A lone tryptophan sits beside an exposed strand in the target, a ribosomal protein eL8/eL30/eS12/Gadd45 domain-containing protein from Gemmatimonadota. A 64-residue minibinder pairs its third strand with that edge and lays its helix against neighbouring target helices and the start of the target's tail.

Target sequence: MSDGETLPPTLNEVMRRKVLGLVGLGARGRLVVIGVEQTKIAAQKGSLQLVLVAQDVSRHSLEKVVPVLRARKVEMVEWPSAAELGGAVGRDTTATIGIVDQALARGIRGAMAGATPAGDATRVSR

Starting binder: YRELVREQKRNSRAWLRANGIDPADVVIDVRVRPDPDDPGGVIRTIRLTRGSDVLEVRTRFFQN

Structure prediction before any mutation:
Amino acid sequence: MSDGETLPPTLNEVMRRKVLGLVGLGARGRLVVIGVEQTKIAAQKGSLQLVLVAQDVSRHSLEKVVPVLRARKVEMVEWPSAAELGGAVGRDTTATIGIVDQALARGIRGAMAGATPAGDATRVSR
Amino acid sequence: YRELVREQKRNSRAWLRANGIDPADVVIDVRVRPDPDDPGGVIRTIRLTRGSDVLEVRTRFFQN
Repeated sequence: MSDGETLPPTLNEVMRRKVLGLVGLGARGRLVVIGVEQTKIAAQKGSLQLVLVAQDVSRHSLEKVVPVLRARKVEMVEWPSAAELGGAVGRDTTATIGIVDQALARGIRGAMAGATPAGDATRVSR
Repeated sequence: YRELVREQKRNSRAWLRANGIDPADVVIDVRVRPDPDDPGGVIRTIRLTRGSDVLEVRTRFFQN
């Protein structure tokens, strides 16, 4: 058995490093809102560009935020864990992180396995 | 949907390369389907598989 330095990172670890780094930078620059309550307020104001929801939150917690995201047509990604999201923003855990900066949201999407935003799809003329 | 899936696969291959991962080592599965709980909505699933190493990203687009 080799020591741990020879083990390659998982795909999830690669993505976590990039995405959560961007989330942390956003938090320091006040480009994100933290938690379900702040996310709902940002969505109601129309400033919310993207939401990360923890995969391990209860259905009850998820149902608190989904209706407002649906009403405001805000894209929602279920990834990663509540502990990982919390750690990125200096908390123990959080169920949601709302991204309120358009450029940051684009960067975060791109870091998530090259995710294409819905807005680019609508630019394709009919 | 097929053109959107192809574009997403290209972007996911680019993401793998940008992170030092050979796309030939990864199975890329992209699916887009109507959201059963939101008839105007769409769910996109990106699944990357490298052996037992599986990454899945699910995105809900709420559109009416």

Every structure and effect here comes from a computed assessment of the interface, and nothing is measured. Each step changes the parent, the best binder so far.

What happens when Ile21Leu, Arg50Glu and Leu55Lys alter the binder around the target's Leu11? Ile21 grazes that leucine, Arg50 rests on it and hydrogen-bonds to the target's Pro9 backbone, and Leu55 covers it along with target Asn12 and Met15. The design ranks lower and is dropped. Leu21 packs more closely and the new lysine bonds to target Asn12, but these charges may suit a greasy patch poorly.

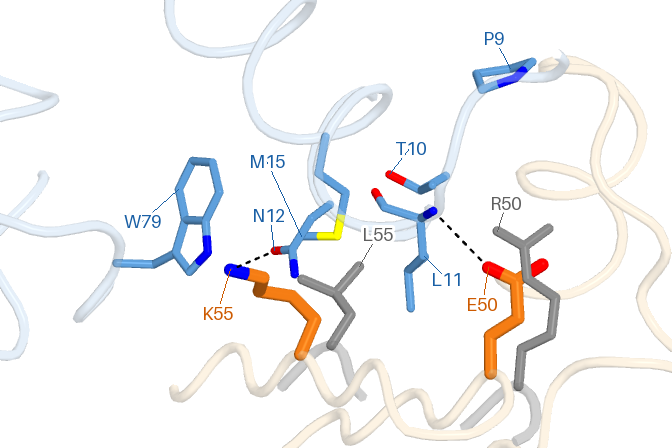
Leu55Lys and Arg50Glu, old side chains gray and new ones orange, with target Pro9, Leu11, Asn12 and Met15 in blue. Each close-up shows one of several predicted models, with close polar atoms joined by dashes; the discussion ignores those that don't recur across predictions.

How do Ser12Trp, Thr59Ile and Phe62His fare? The helix serine bonds to the target's Ala113 backbone, the strand threonine touches its Glu75 and Val77, and the loop phenylalanine meets its Val66, Leu69 and Arg70. The trio is predicted to improve binding and makes the new parent. Tryptophan spreads over target Met15, Met112, Ala113 and Ala115, isoleucine adds Ala115 and Thr116, and histidine lies against Arg70 and Lys73. Greater nonpolar burial is a plausible cause, though no change is isolated.

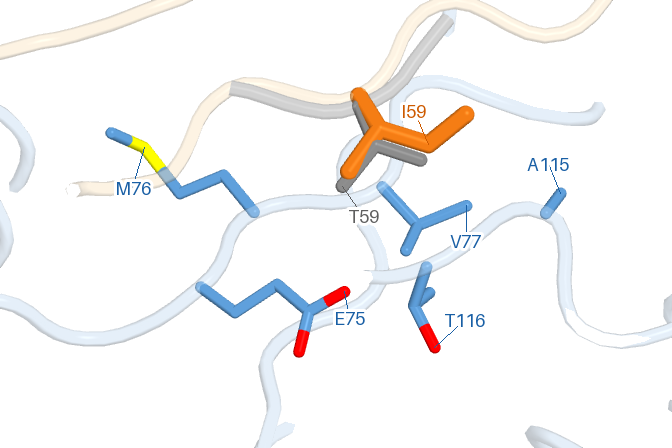
Thr59Ile with target Glu75, Val77, Ala115 and Thr116.

Do Asp37Glu, Ile46Met and Leu55Gln help? The loop aspartate forms salt bridges with target Arg59 and Arg70, the isoleucine brushes target Ala115, and the leucine now reaches target Trp79 too. This variant scores below the parent. The glutamine bonds to target Asn12 but leaves Met15, and the glutamate keeps only the Arg70 bridge, so either loss could matter.

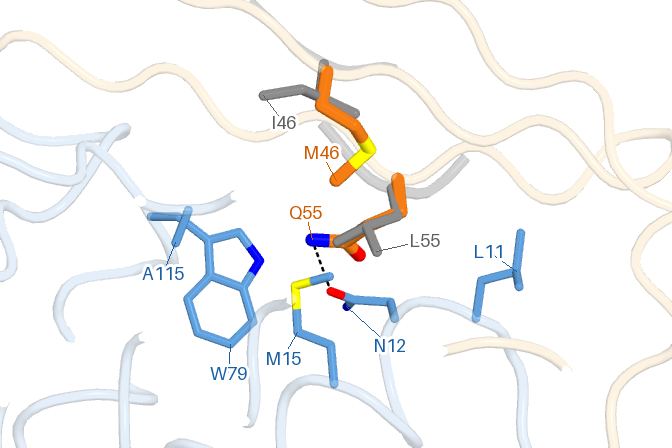
Leu55Gln and Ile46Met with target Leu11, Met15, Trp79 and Ala115.

What about Asp38Tyr, Val57Leu and His62Tyr, where both loop residues touch the target's Arg70 and the strand valine touches its Trp79? Together they rank worse. The leucine finds no new partner and both tyrosines stay on Arg70, while binder Trp12 and Ile59 lose target Ala115, which may be the cost.

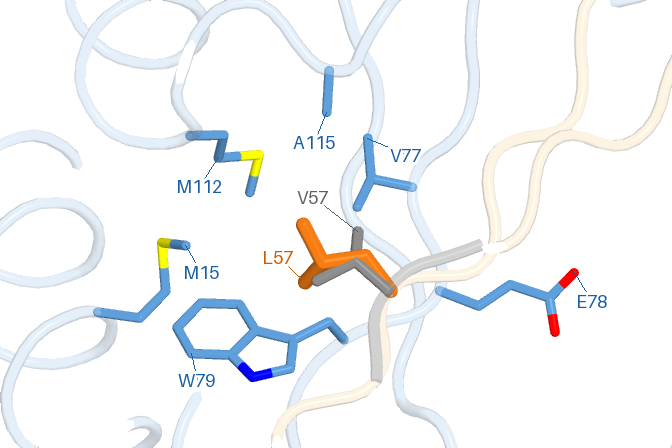
Val57Leu with target Met15, Trp79 and Met112.

Where do Asn11Ile, Asp38Leu, Ile46Val and Glu56Lys lead? In order, the old residues skim the target's Ala113, lean on its Arg70, skim its Ala115 and make a backbone hydrogen bond with its Gln55. The set is predicted to impair binding. Ile11 gains packing on target Ala113, but Val46 falls out of reach and other contacts with the target's tail disappear, suggesting a looser fit there.

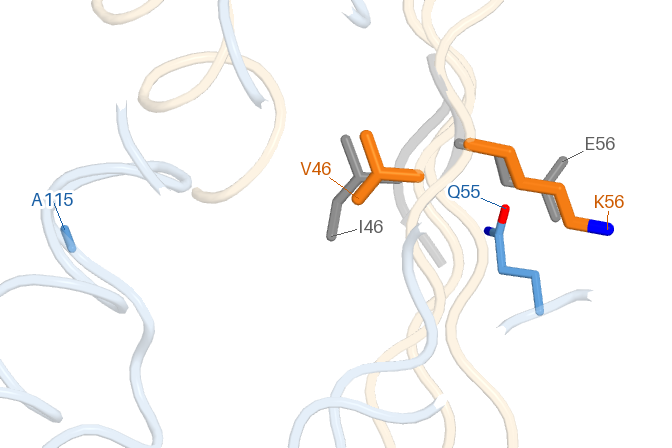
Glu56Lys and Ile46Val with target Gln55 and Ala115.

Does Glu56His alone matter, given that strand residue's backbone bond with target Gln55? It ranks about level, and the parent stays. Histidine keeps the bond, as expected of a contact that needs no particular side chain.

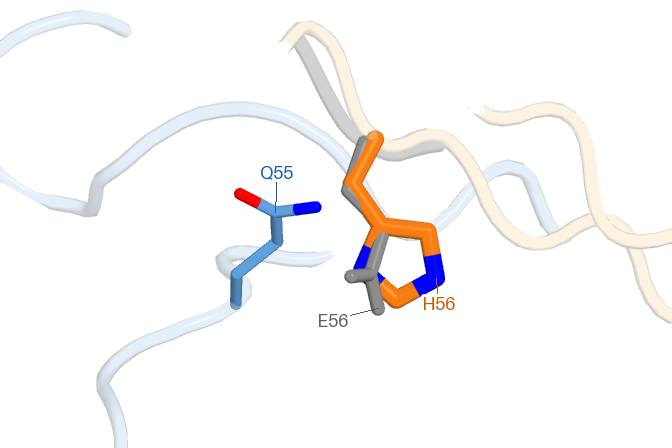
Glu56His with target Gln55.

What follows from Asn19Gln, Leu55Val and Glu56Val? The helix asparagine touches target Val14, the leucine spans the target from Leu11 to Trp79, and the glutamate has its backbone bond. The result scores below the parent. Although Gln19 adds target Lys18, the shorter Val55 misses Trp79, and several tail contacts go too. Reach may therefore count at position 55, as well as nonpolar character.

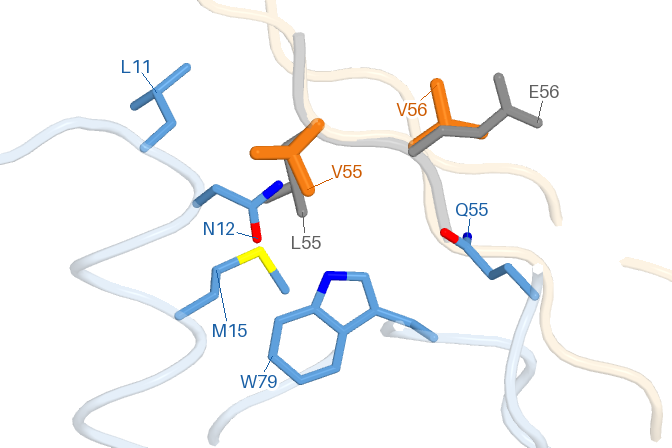
Leu55Val and Glu56Val with target Leu11, Met15, Gln55 and Trp79.

Can Ile21Met make a difference in a loop that only skirts the target's Leu11 and Val14? The ranking hardly moves, so the change is not kept. Methionine settles onto both, while binder Arg58 loses its salt bridge to target Glu78, perhaps an even trade.

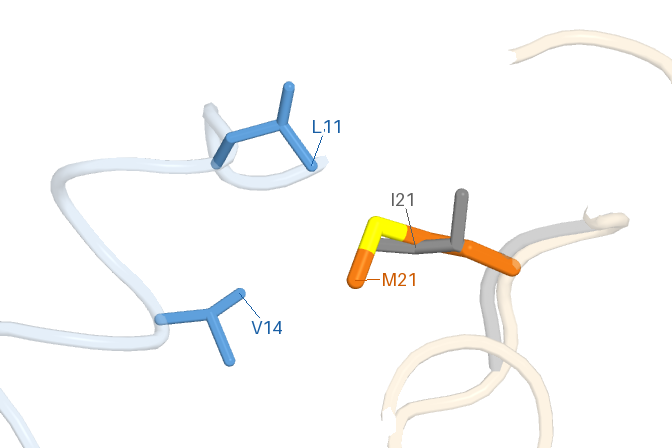
Ile21Met with target Leu11 and Val14.

How does the complex take Trp12Phe, Arg50Pro, Asp53Glu and Glu56Asp? The tryptophan covers the target's Met15 and Met112, the arginine and aspartate bond to its backbone at Pro9 and Leu11, and the glutamate links to its Gln55. The design ranks far lower. Its placement on the target is too uncertain for contacts to be read. Proline lacks a backbone amide hydrogen and might disrupt the binder's second strand, but any of the changes could contribute.

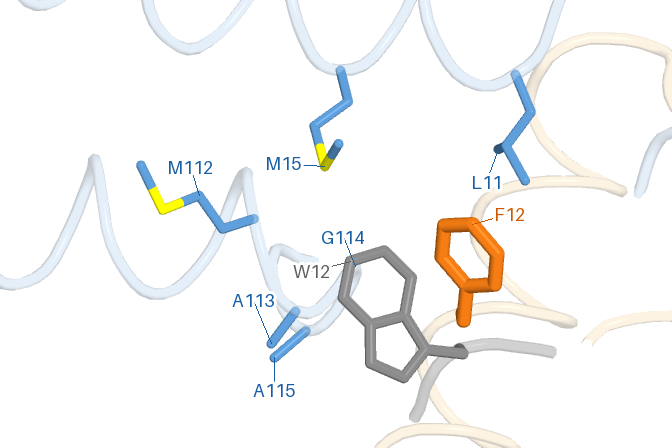
Trp12Phe with target Met15, Met112, Ala113 and Ala115.

What do Leu16Val, Asp38Arg, Leu55Thr and Ile59Trp bring? Leu16 lightly touches target Leu11, Asp38 meets target Arg70, Leu55 fills its nonpolar patch, and Ile59 lies between the target's strand and tail. They are predicted to destabilize the complex. The arginine finds the target backbone at Leu69 and Val74, and the tryptophan trades the tail for target Arg109 and Met112. The threonine retains only target Asn12, and that lost cover may outweigh the gains.

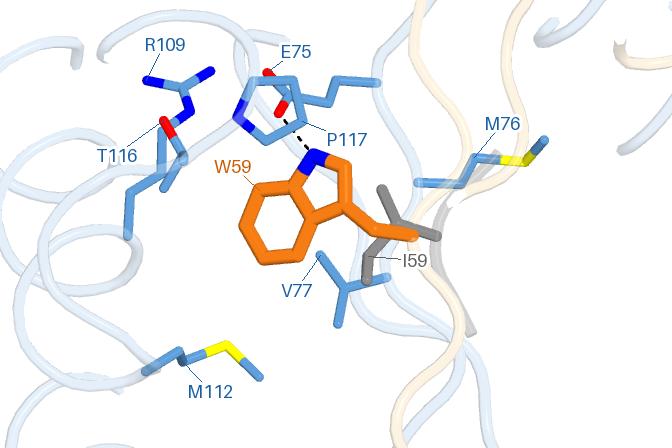
Ile59Trp with target Glu75, Val77, Arg109 and Met112.

Will Trp12Asn, Arg44Met and Arg60Tyr shift the ranking? Trp12 lies on the target's methionines, Arg44 bonds to its Ala115 backbone, and Arg60 pairs with its Met76 and bridges to Glu78, close to the like charge of its Arg70. The variant scores about the same and is set aside. Tyrosine keeps the pairing and hydrogen-bonds to Glu78 without that repulsion, while positions 12 and 44 largely let go. A gain and a loss may be cancelling.

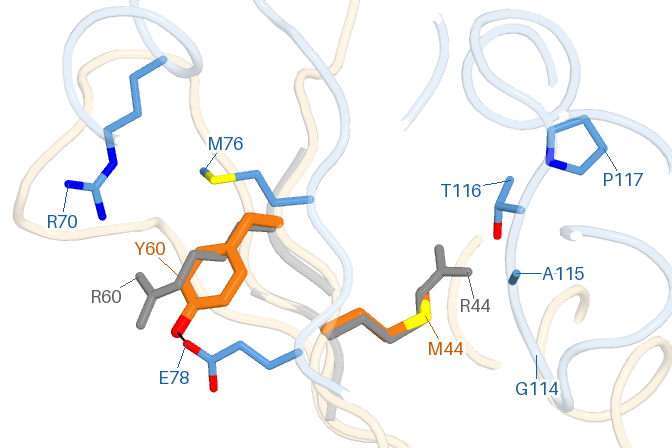
Arg60Tyr and Arg44Met with target Arg70, Met76, Glu78 and Ala115.

And Asn19Leu, Asp38Asn and Arg44Val, at residues that touch the target's Val14, Arg70 and Ala115 respectively? This step scores far below the parent. The first two keep their partners, but the valine has none, and binder Gln8, Trp12 and Ile59 all lose tail contacts. Similar losses accompany milder outcomes, so the contacts do not explain the size of the drop.

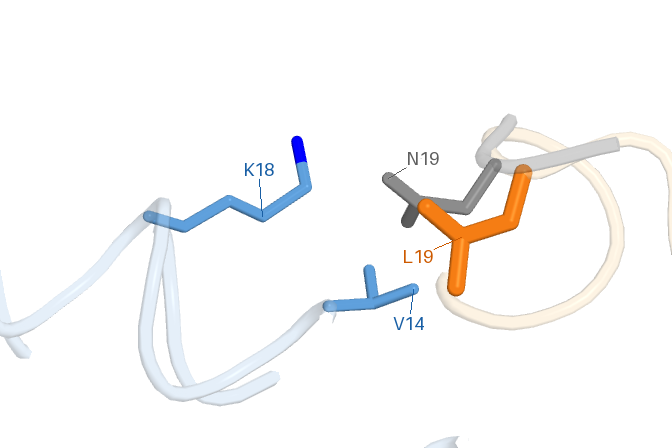
Asn19Leu with target Val14 and Lys18.

What comes of exchanging charged residues through Asp37Glu, Arg44Asp, Glu56Asp and Arg60Lys? Asp37 and Arg60 form salt bridges to the target, while Arg44 and Glu56 bond with its Ala115 and Gln55. Predicted binding is essentially unchanged, and the parent remains. The bridges survive, as like-for-like charges allow. Asp44 loses touch with the target, suggesting that the arginine's bond is dispensable.

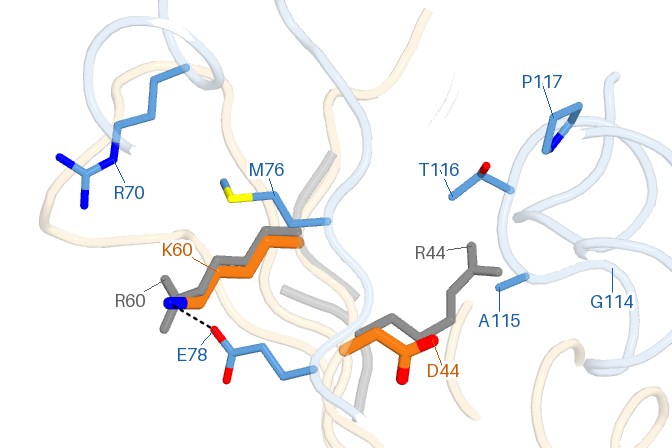
Arg60Lys and Arg44Asp with target Met76, Glu78 and Ala115.

How do Gln8Thr, Asp37Tyr and Val57Trp compare? The helix glutamine bonds to the target's Gly114 backbone, the aspartate pairs with its Arg59 and Arg70, and the valine sits on its Trp79. They rank far worse. The new tryptophan adds target Met15 and Met112, but Thr8 loses contact and Tyr37 turns to target Glu63 and Val66. Lost salt bridges or crowding at position 57 could be responsible.

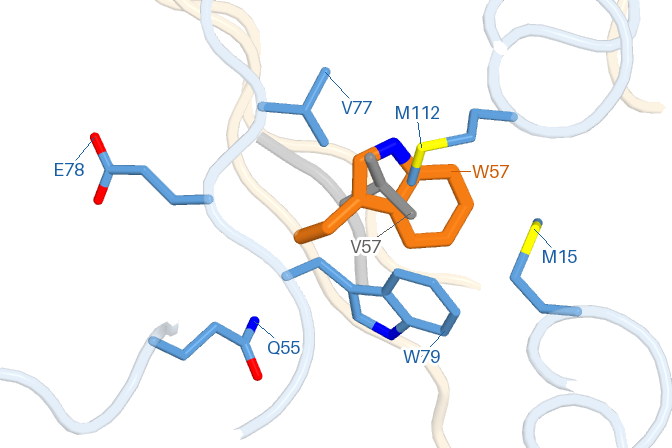
Val57Trp with target Met15, Trp79 and Met112.

Do Ile59Leu, Phe61Met and Asn64Trp suit the binder's far end? The isoleucine touches target Glu75, Val77, Ala115 and Thr116, the phenylalanine meets Glu75 and Pro117, and the asparagine grazes Lys73. The design ranks lower. Methionine keeps its partners, tryptophan finds none, and leucine holds only Val77 and Ala115, hinting that isoleucine's shape fits this strand better.

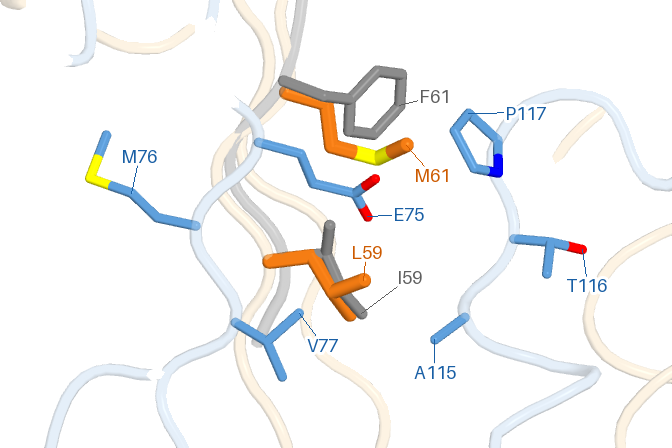
Ile59Leu and Phe61Met with target Glu75, Val77, Ala115 and Pro117.

What is the effect of Lys9Arg, Arg44Met, Arg60Tyr and Gln63Pro? Lys9 and Gln63 have no lasting partner, Arg44 bonds to target Ala115, and Arg60 lies between target Glu78 and Arg70. The combination is predicted to stabilize the complex and becomes the parent. Tyr60 again bonds to Glu78, Met44 just brushes Ala115, and the other two remain off the interface. Relief of repulsion may pay now that binder Trp12 is present, although Arg9 or Pro63 could also contribute.

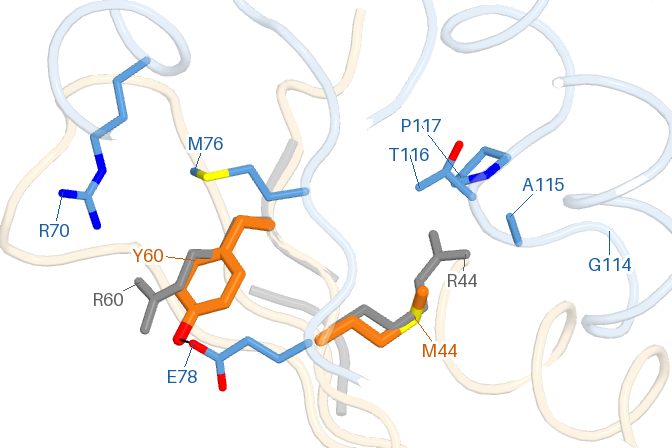
Arg60Tyr and Arg44Met beside target Arg70, Met76, Glu78 and Ala115.

Does Tyr1Phe register, at a terminus with no steady hold on the target? It scores above the parent and is carried forward. Phenylalanine also stays clear of the target, so the contacts offer no explanation.

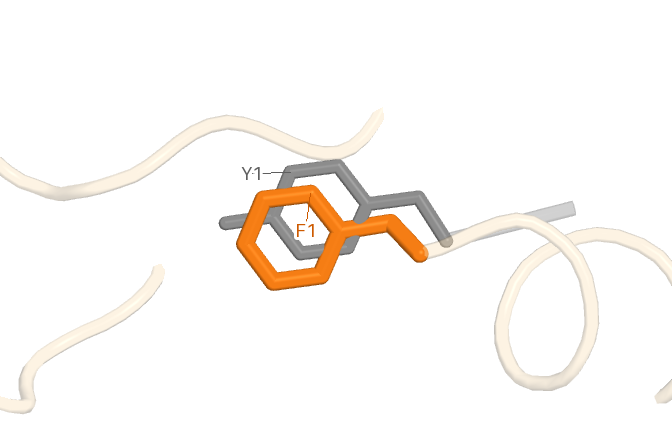
Tyr1Phe, with no target residue near enough to draw.

How do Trp12Tyr, Trp15Val, Asn19Met and Ile21Tyr turn out? Both tryptophans lie on target Met15 and Ala113, Trp15 also bonds to the target's Ala111 backbone, and the other two sit by its Val14. The changes are predicted to impair binding. Both tyrosines form new bonds to the target backbone, but Val15 scarcely reaches the surface, and losing that large ring and its hydrogen bond is a likely cost.

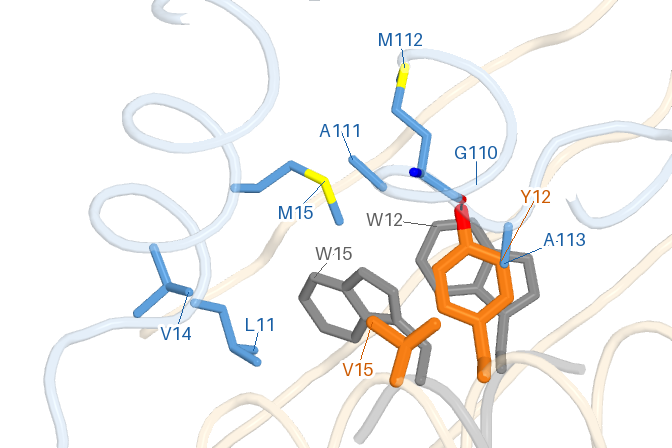
Trp15Val and Trp12Tyr with target Val14, Met15, Ala111 and Met112.

The best design carries Tyr1Phe, Lys9Arg, Ser12Trp, Arg44Met, Thr59Ile, Arg60Tyr, Phe62His and Gln63Pro. It ranks far higher than the start, and its interface is predicted with confidence.

Final binder: FRELVREQRRNWRAWLRANGIDPADVVIDVRVRPDPDDPGGVIMTIRLTRGSDVLEVRIYFHPN

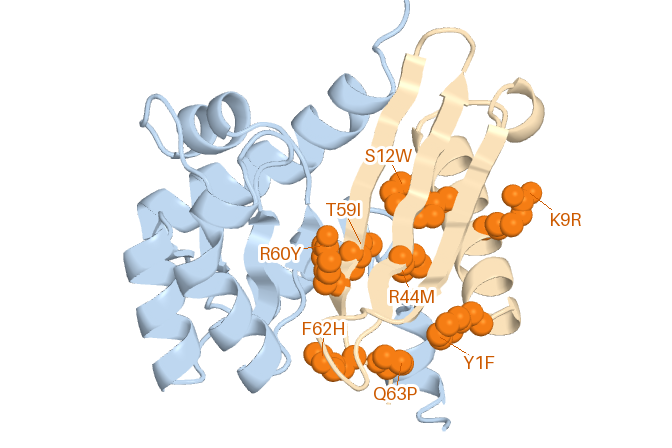
The final complex, target pale blue and binder pale orange, with side chains that differ from the start as orange spheres.

The predictions favor a binder whose strand pairs with the target's Met76 and Glu78 and presents well-fitted nonpolar side chains: Leu55 across target Leu11, Met15 and Trp79, a compact Val57 on Trp79, and Ile59 on target Val77 and Ala115. Tyrosine suits position 60, bonding to target Glu78 without placing positive charge near Arg70. On the helix they favor tryptophans at 12 and 15 over target Met15 and Ala113, while binder Arg50 and Asp53 hold the target backbone at Pro9 and Leu11. An acidic binder loop at 35 to 38 complements the target's Arg70, and positions 21 and 56 tolerate some variety.

They disfavor shorter or polar residues at 55, extra bulk at 57, a small residue at 15, proline at 50 and removal of the loop's negative charges. Each of these cautions rests on changes made together, and the most consistent are to keep the binder's Leu55 and Asp38.